# Minibinder substitutions against a glycosyl transferase

The target was a glycosyl transferase family 1 domain-containing protein from Burkholderiales.

Target sequence: MRLVYPAAGYPHKNHKLLADINPKLDSAWPIDSLKLTVPVENNPAPDVSWIACVGFLSATEMIRAYGEVDALLFLSTDESYGFPLVEAMFMGLPIVCPDLPYAHALCADGAIYFDPCSIVSLRAAIETLHIRLSAGWWPDWSVQMREIPKDWDVVADAMIAVACKNLKH

Starting binder: MFFYFLYFKFGVENFSDEFQDYTKEGLKLAKKVKKDPDSEENKEDLYEFFEDFIEEVFKYAKKNGIYLY

Backbone model:
Amino acid sequence: MRLVYPAAGYPHKNHKLLADINPKLDSAWPIDSLKLTVPVENNPAPDVSWIACVGFLSATEMIRAYGEVDALLFLSTDESYGFPLVEAMFMGLPIVCPDLPYAHALCADGAIYFDPCSIVSLRAAIETLHIRLSAGWWPDWSVQMREIPKDWDVVADAMIAVACKNLKH
Amino acid sequence: MFFYFLYFKFGVENFSDEFQDYTKEGLKLAKKVKKDPDSEENKEDLYEFFEDFIEEVFKYAKKNGIYLY
């Protein structure tokens, strides 16, 4: 599987969890590549052959990256809004993310959840994803995405409503 | 591309004071699209606005310690 984790190298983004991967003792992970949006010098697990640091991606570059992967990986222990979860749901991607209130608020029962403090829990979630994708399962994000406009007329009406509510006289 | 509306809503609602000029520009372009939803020029202008707006939302969020990525 090809995965991406879009986050800068802040401590709460929890890249350090990946340092608990032991490539000598662990059986092969079902991951062909995991892209991290941090500089190469910030690689949390340089001995893991399938982890690649691709540096910072702009918002438009990030949308392209979602089209090139099989799932979103998200490790963050604290999020204000979780835009990568929303972006991945719109792109129809499977999501592996922390078993925390912020992630449940966005993904509900559609994501595969893990304990953000446990590499064993993360591995189990990745194995679950691999089994489901191999069986032909795909997520249905239609409930989570119900507020997204469906055509140009609807997007224009929604923008007008939001702008008028927030503009000062 | 319609999911870009979520970034517009987020930036306009959460950065209202700082984003007044962006909000006015978005409103102007949305009114043009509403008046002629089949205009390719109006659609393209709104799409370009969304790309610029998204970049500004992330820049402003990062500057203020809000980690959207």

All structures and changes in binding were predicted, not measured.

## The binder's two ends and its helices

Step 1 made F2R+F5Y+Y67P in the starting design, the first reference. The predicted binding outcome was a large loss. Binder F2 had rested against target W152 and V155, F5 against M159 and V162, and Y67 against Y10 and H12. The variant could not be placed reliably, but charge or a hydroxyl may suit those first two nonpolar patches poorly.

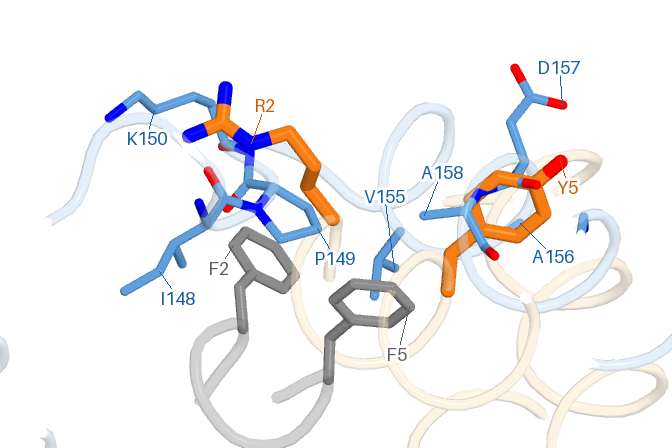
F2R+F5Y laid onto the earlier pose near target P149, V155 and A158, with old side chains gray, new ones orange and target residues blue. Here and below, any dashes link polar atoms that lie close in one sampled model; the discussion ignores those that don't recur across predictions.

In step 2's Q20F+L27M+Y69F variant, predicted recognition was much poorer. The pose was uncertain, but phenylalanine could replace neither binder Q20's hydrogen bonds to the target backbone at N166 and K168 nor binder Y69's to target E87. Binder L27's fit against target I160 and A163 may also have suffered.

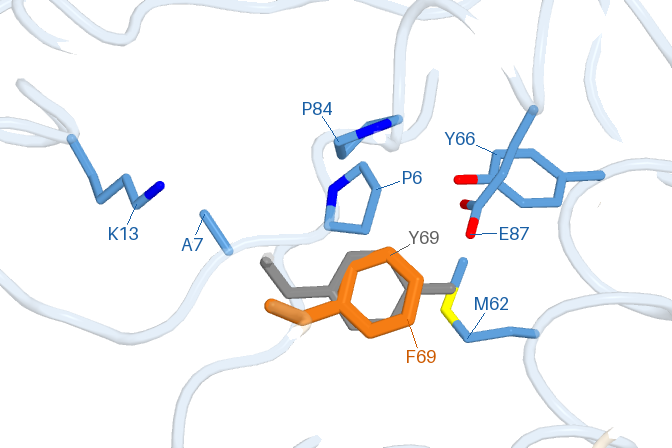
Y69F near target M62, P84 and E87.

For step 3, modeling suggested that Y4N+F49L+K62Q greatly loosened binding. No dependable pose emerged. Binder Y4 and K62 had only grazed the target, while F49 lay against target M159. Removing the rings might have hurt the interface or the binder's own core.

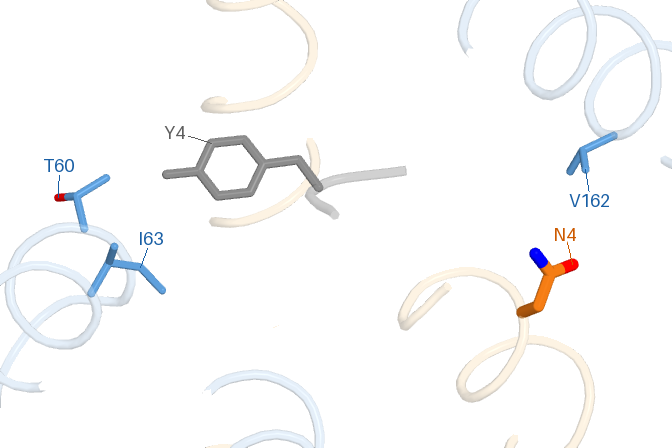
Y4N laid onto the earlier pose near target T60 and I63.

## Around target F90 and W152

Step 4 was F3Y+G11A+L46M, and the predicted outcome was a large gain. Binder residue 3 kept target F90 and exchanged I63 for E87, a plausible neighbor for a hydroxyl. Binder M46 added target A156 to W152 and M159, perhaps through its longer reach, while A11 made no lasting contact. Binder M1 and F2 also settled onto target F90. The credit could not be divided, and all three substitutions entered the reference.

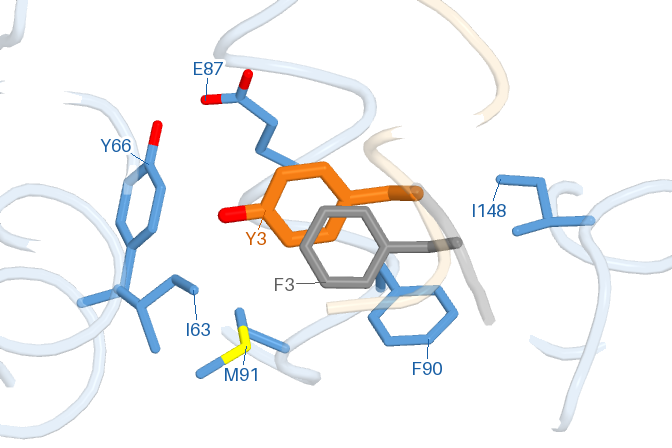
F3Y among target I63, E87 and F90.

With F2M+M46L+Y67D in step 5, computed recognition was far poorer. Binder M2 kept the ring's partners, but L46 lost target A156. Binder D67 formed a salt bridge with target K13 while approaching target E79, so repulsion may have offset the attraction.

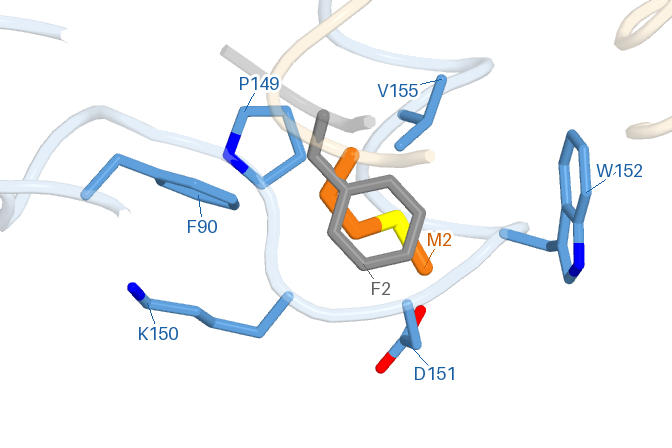
F2M beside target F90, P149 and W152.

The modeled complex in step 6 suggested that F2Y+Y7E+I54Q weakened binding sharply. Binder Y2 retained its neighbors, but E7 lost the tyrosine's packing and hydrogen bond with target E87, and Q54 eased off target A59. An acid was probably a poor substitute for a donor facing another acid.

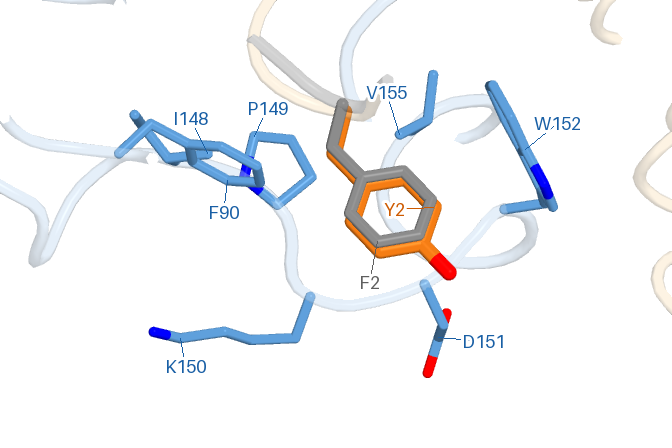
F2Y beside target F90, K150 and W152.

## Along the target's C-terminal helix and nearby F83

For F10E+K34Y+I66H, step 7, the predicted result was a heavy loss. Binder F10 had covered target Y81 and F83, K34 had formed salt bridges with target D153 and D157, and I66 was peripheral. With no trustworthy pose, the loss of aromatic packing and charge pairing was only a likely explanation.

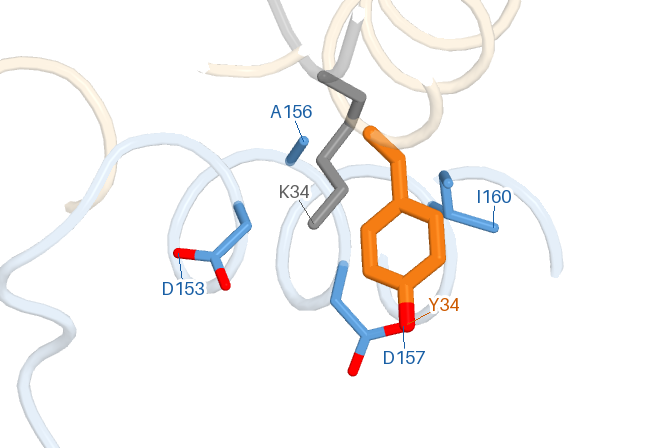
K34Y near target D153 and D157.

In step 8's A30V+K31E+L68T variant, recognition was predicted to be much worse. Binder V30 and T68 kept their partners, but E31 left target I160, and binder K34 lost its packing against target D157. Added negative charge may have been unwelcome near this acidic stretch.

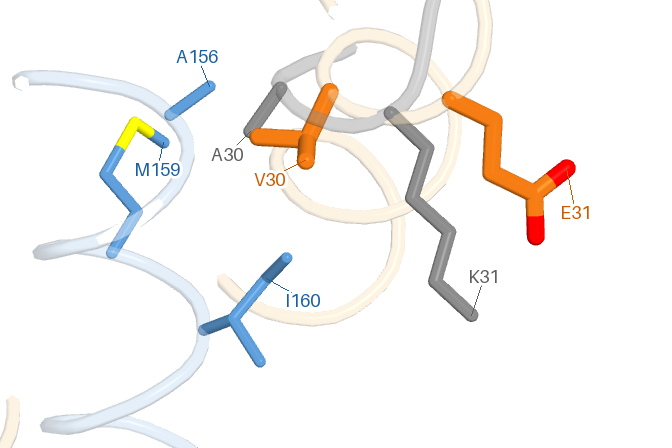
A30V+K31E facing target A156, M159 and I160.

Step 9's model indicated that F5L+L6V+K31L loosened binding considerably. Binder L5 retained only target A158, giving up P149, M159 and V162. Binder V6 traded target I148 for F83, while L31 stayed on target I160. The smaller side chains at 5 and 6 probably underfilled the surface.

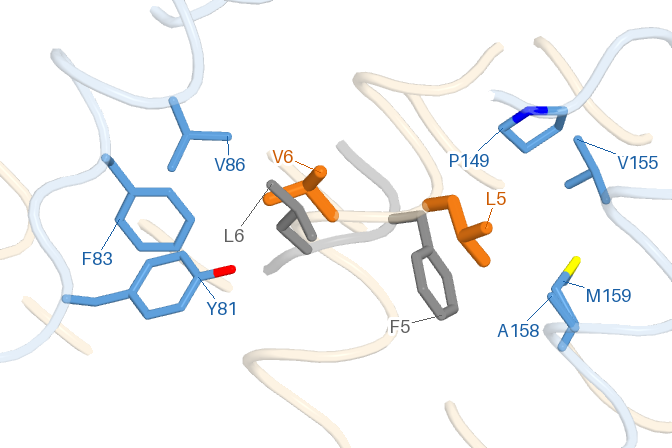
F5L+L6V near target V86, P149 and M159.

Step 10 combined F8I+K9E+L27M+A30L, for a large predicted loss. Binder F8, L27 and A30 had lined the target helix along M159, I160, V162 and A163, with K9 just brushing V162. Leucine might have crowded the alanine's site, though the geometry was too uncertain to tell.

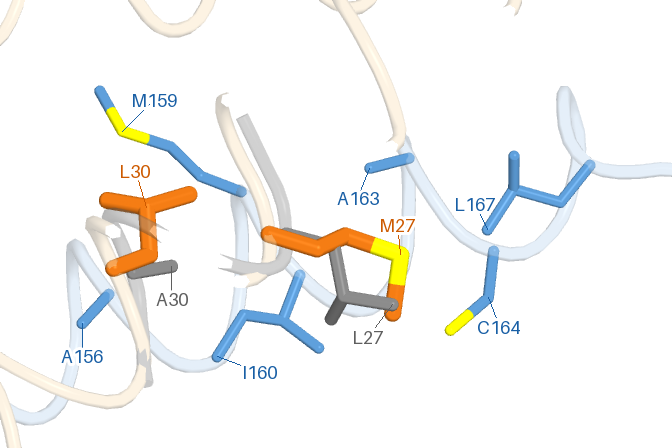
L27M+A30L along target M159, I160 and A163.

With M1I+L27N+M46Y in step 11, expected recognition fell steeply. Again no reliable pose emerged. Binder M1 had touched target I63, F90 and M91, L27 target I160 and A163, and M46 target W152, A156 and M159. Branching, polarity and a rigid ring, respectively, could each have spoiled these nonpolar fits.

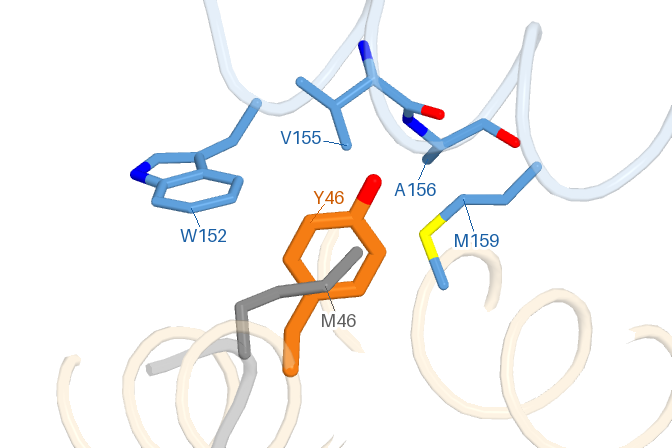
M46Y laid onto the earlier pose near target W152, A156 and M159.

## The binder's tail and first helix

The step 12 complex suggested that Y3E+E13K+L27M+Y69Q greatly weakened binding. Binder E3 lost target E87, possibly through repulsion. Binder Q69 made a backbone hydrogen bond to target A8 but abandoned P6, M62, P84 and E87. Binder K13 remained marginal, and M27 added target L167.

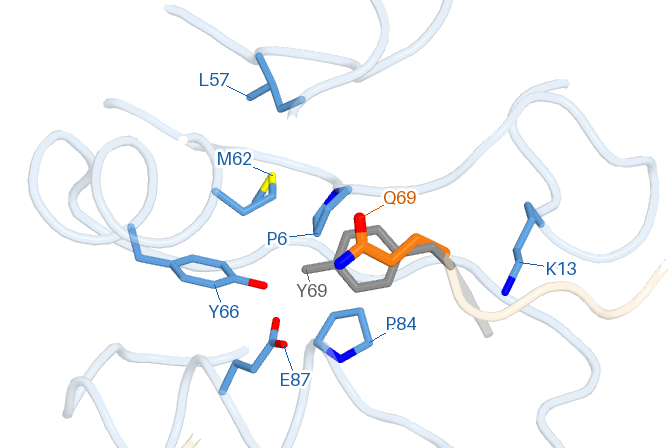
Y69Q near target P6, M62, P84 and E87.

Step 13 was F10Y+V12A+E55D+Y69R, and the predicted outcome against the reference was a gain. Binder R69 gave up target E87 but kept P6, M62 and P84, added F56 and hydrogen-bonded to the L57 backbone. Arginine's long stem and donor tip plausibly suited that site, though its effect was not isolated. Binder Y10 kept target Y81 and F83, A12 lost target V162, and D55 had no persistent contact. All four substitutions were carried into the new reference.

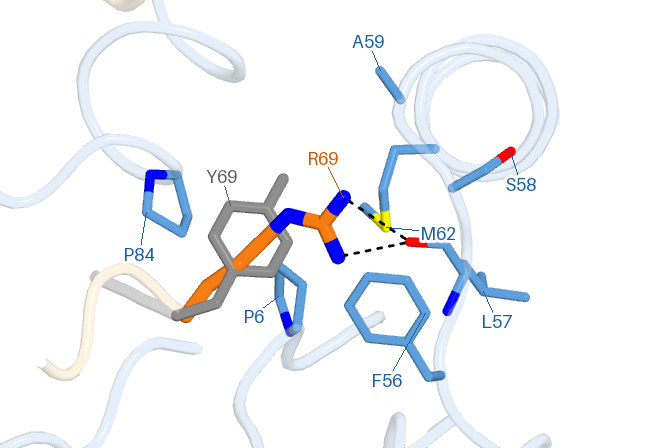
Y69R among target F56, L57, M62 and P84.

In step 14's F2P+Y3F+V33I variant, predicted recognition was poorer. Binder P2 held target F90 and K150 but lost P149, D151, W152 and V155, which seemed the likeliest cost. Binder F3 added target I63, and I33 kept valine's partners.

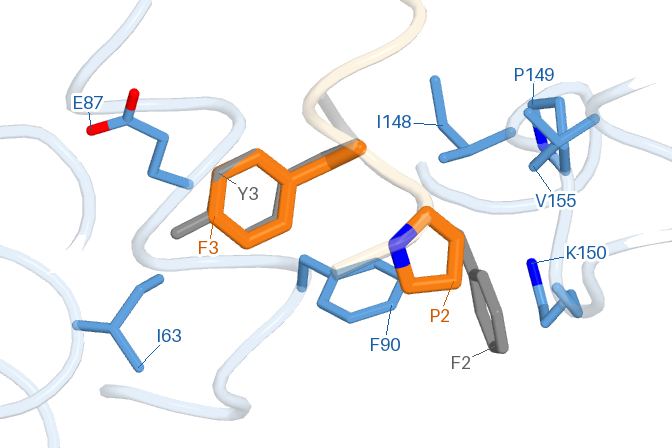
F2P+Y3F near target I63, F90 and K150.

Modeling of step 15 suggested that L6W+E13K+F49V loosened binding substantially. Binder W6 reached target Y81 and E147 as well as its old partners, but binder Y7 lost packing against target E87, perhaps displaced by the bulk. Binder V49 fell short of target M159, and K13 still only skimmed target N166.

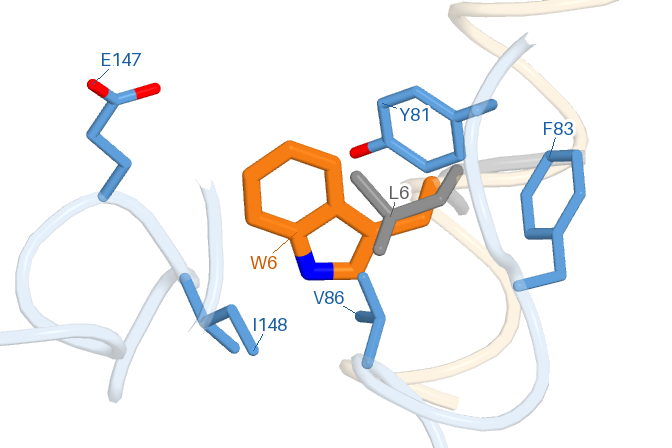
L6W among target Y81, V86 and I148.

For step 16, F2M+K9V+K24I+R69S, the computed outcome was a large loss. Binder M2 lost target F90 and P149, and little S69 lost target P6, F56, M62 and the L57 hydrogen bond. Binder V9 drew back from target V162, while I24 stayed on L167. Reduced packing at both ends probably mattered.

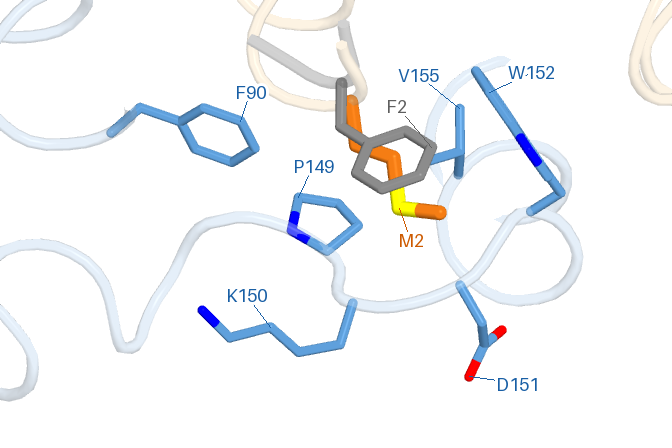
F2M near target F90, W152 and V155.

## Beside target Y10, H12 and K13

In step 17's D38K+Y47D+Y67P variant, predicted recognition was about the same, and the reference stayed. Binder P67 preserved packing with target Y10 and H12 and the backbone hydrogen bond to target K13. Binder K38 stayed clear of the interface, and D47 largely released target W152. This tolerance of proline, though in another background, pointed toward F2R or F5Y as the trouble in step 1.

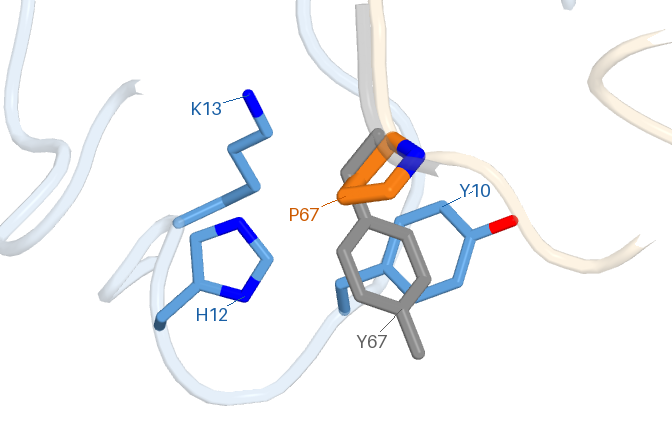
Y67P beside target Y10, H12 and K13.

The step 18 model suggested that Y10L+E13D+E51I+Y67F weakened binding. Binder F67 lost the backbone hydrogen bond to target K13, and I51 swapped a hydrogen bond to target T60 for packing against A59. Binder L10 kept its partners, while D13 gained a salt bridge to target K165 and a hydrogen bond to N166. These mixed changes did not clearly explain the result.

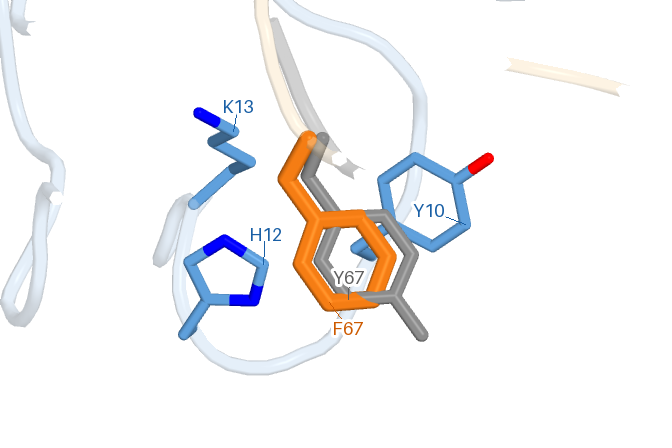
Y67F beside target Y10, H12 and K13.

## The whole interface

The best design came from step 13. It carried F3Y+F10Y+G11A+V12A+L46M+E55D+Y69R and was predicted to bind far better than the start.

Final binder: MFYYFLYFKYAAENFSDEFQDYTKEGLKLAKKVKKDPDSEENKEDMYEFFEDFIDEVFKYAKKNGIYLR

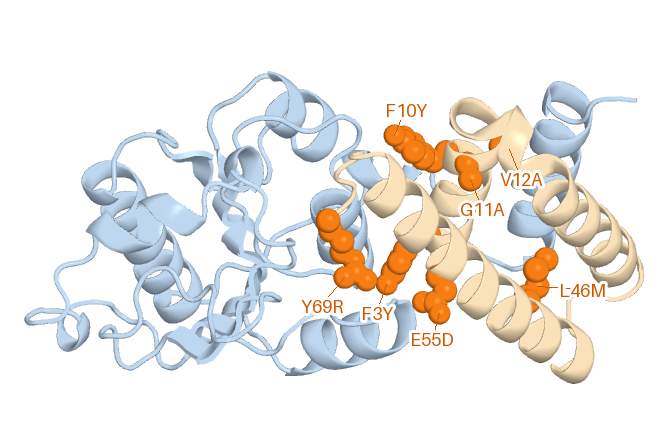
The final complex, with the target pale blue, the binder pale orange and side chains differing from the start as orange spheres.

Because substitutions came in groups, each positional preference is an inference. The predictions favored an aromatic, largely nonpolar start to the binder's first helix: F2 against target F90 and W152, F5 and F8 against M159 and V162, and a medium-sized L6 against V86 and I148. They also favored binder Y3 and Y7 beside target E87, and a ring at binder position 10 over target Y81 and F83.

Along the target's C-terminal helix, the predictions favored nonpolar binder L27, M46 and F49, a small A30, and a positive K34 facing target D153 and D157. Binder position 69 did best with a long side chain able to both pack and donate a hydrogen bond, whereas at 67 the backbone seemed to matter more than the ring.

The predictions argued against shrinking binder residues 2, 5, 49 or 69, enlarging 6 or 30, and placing acids at 3, 7, 31 or 67, near the target's own acidic patches.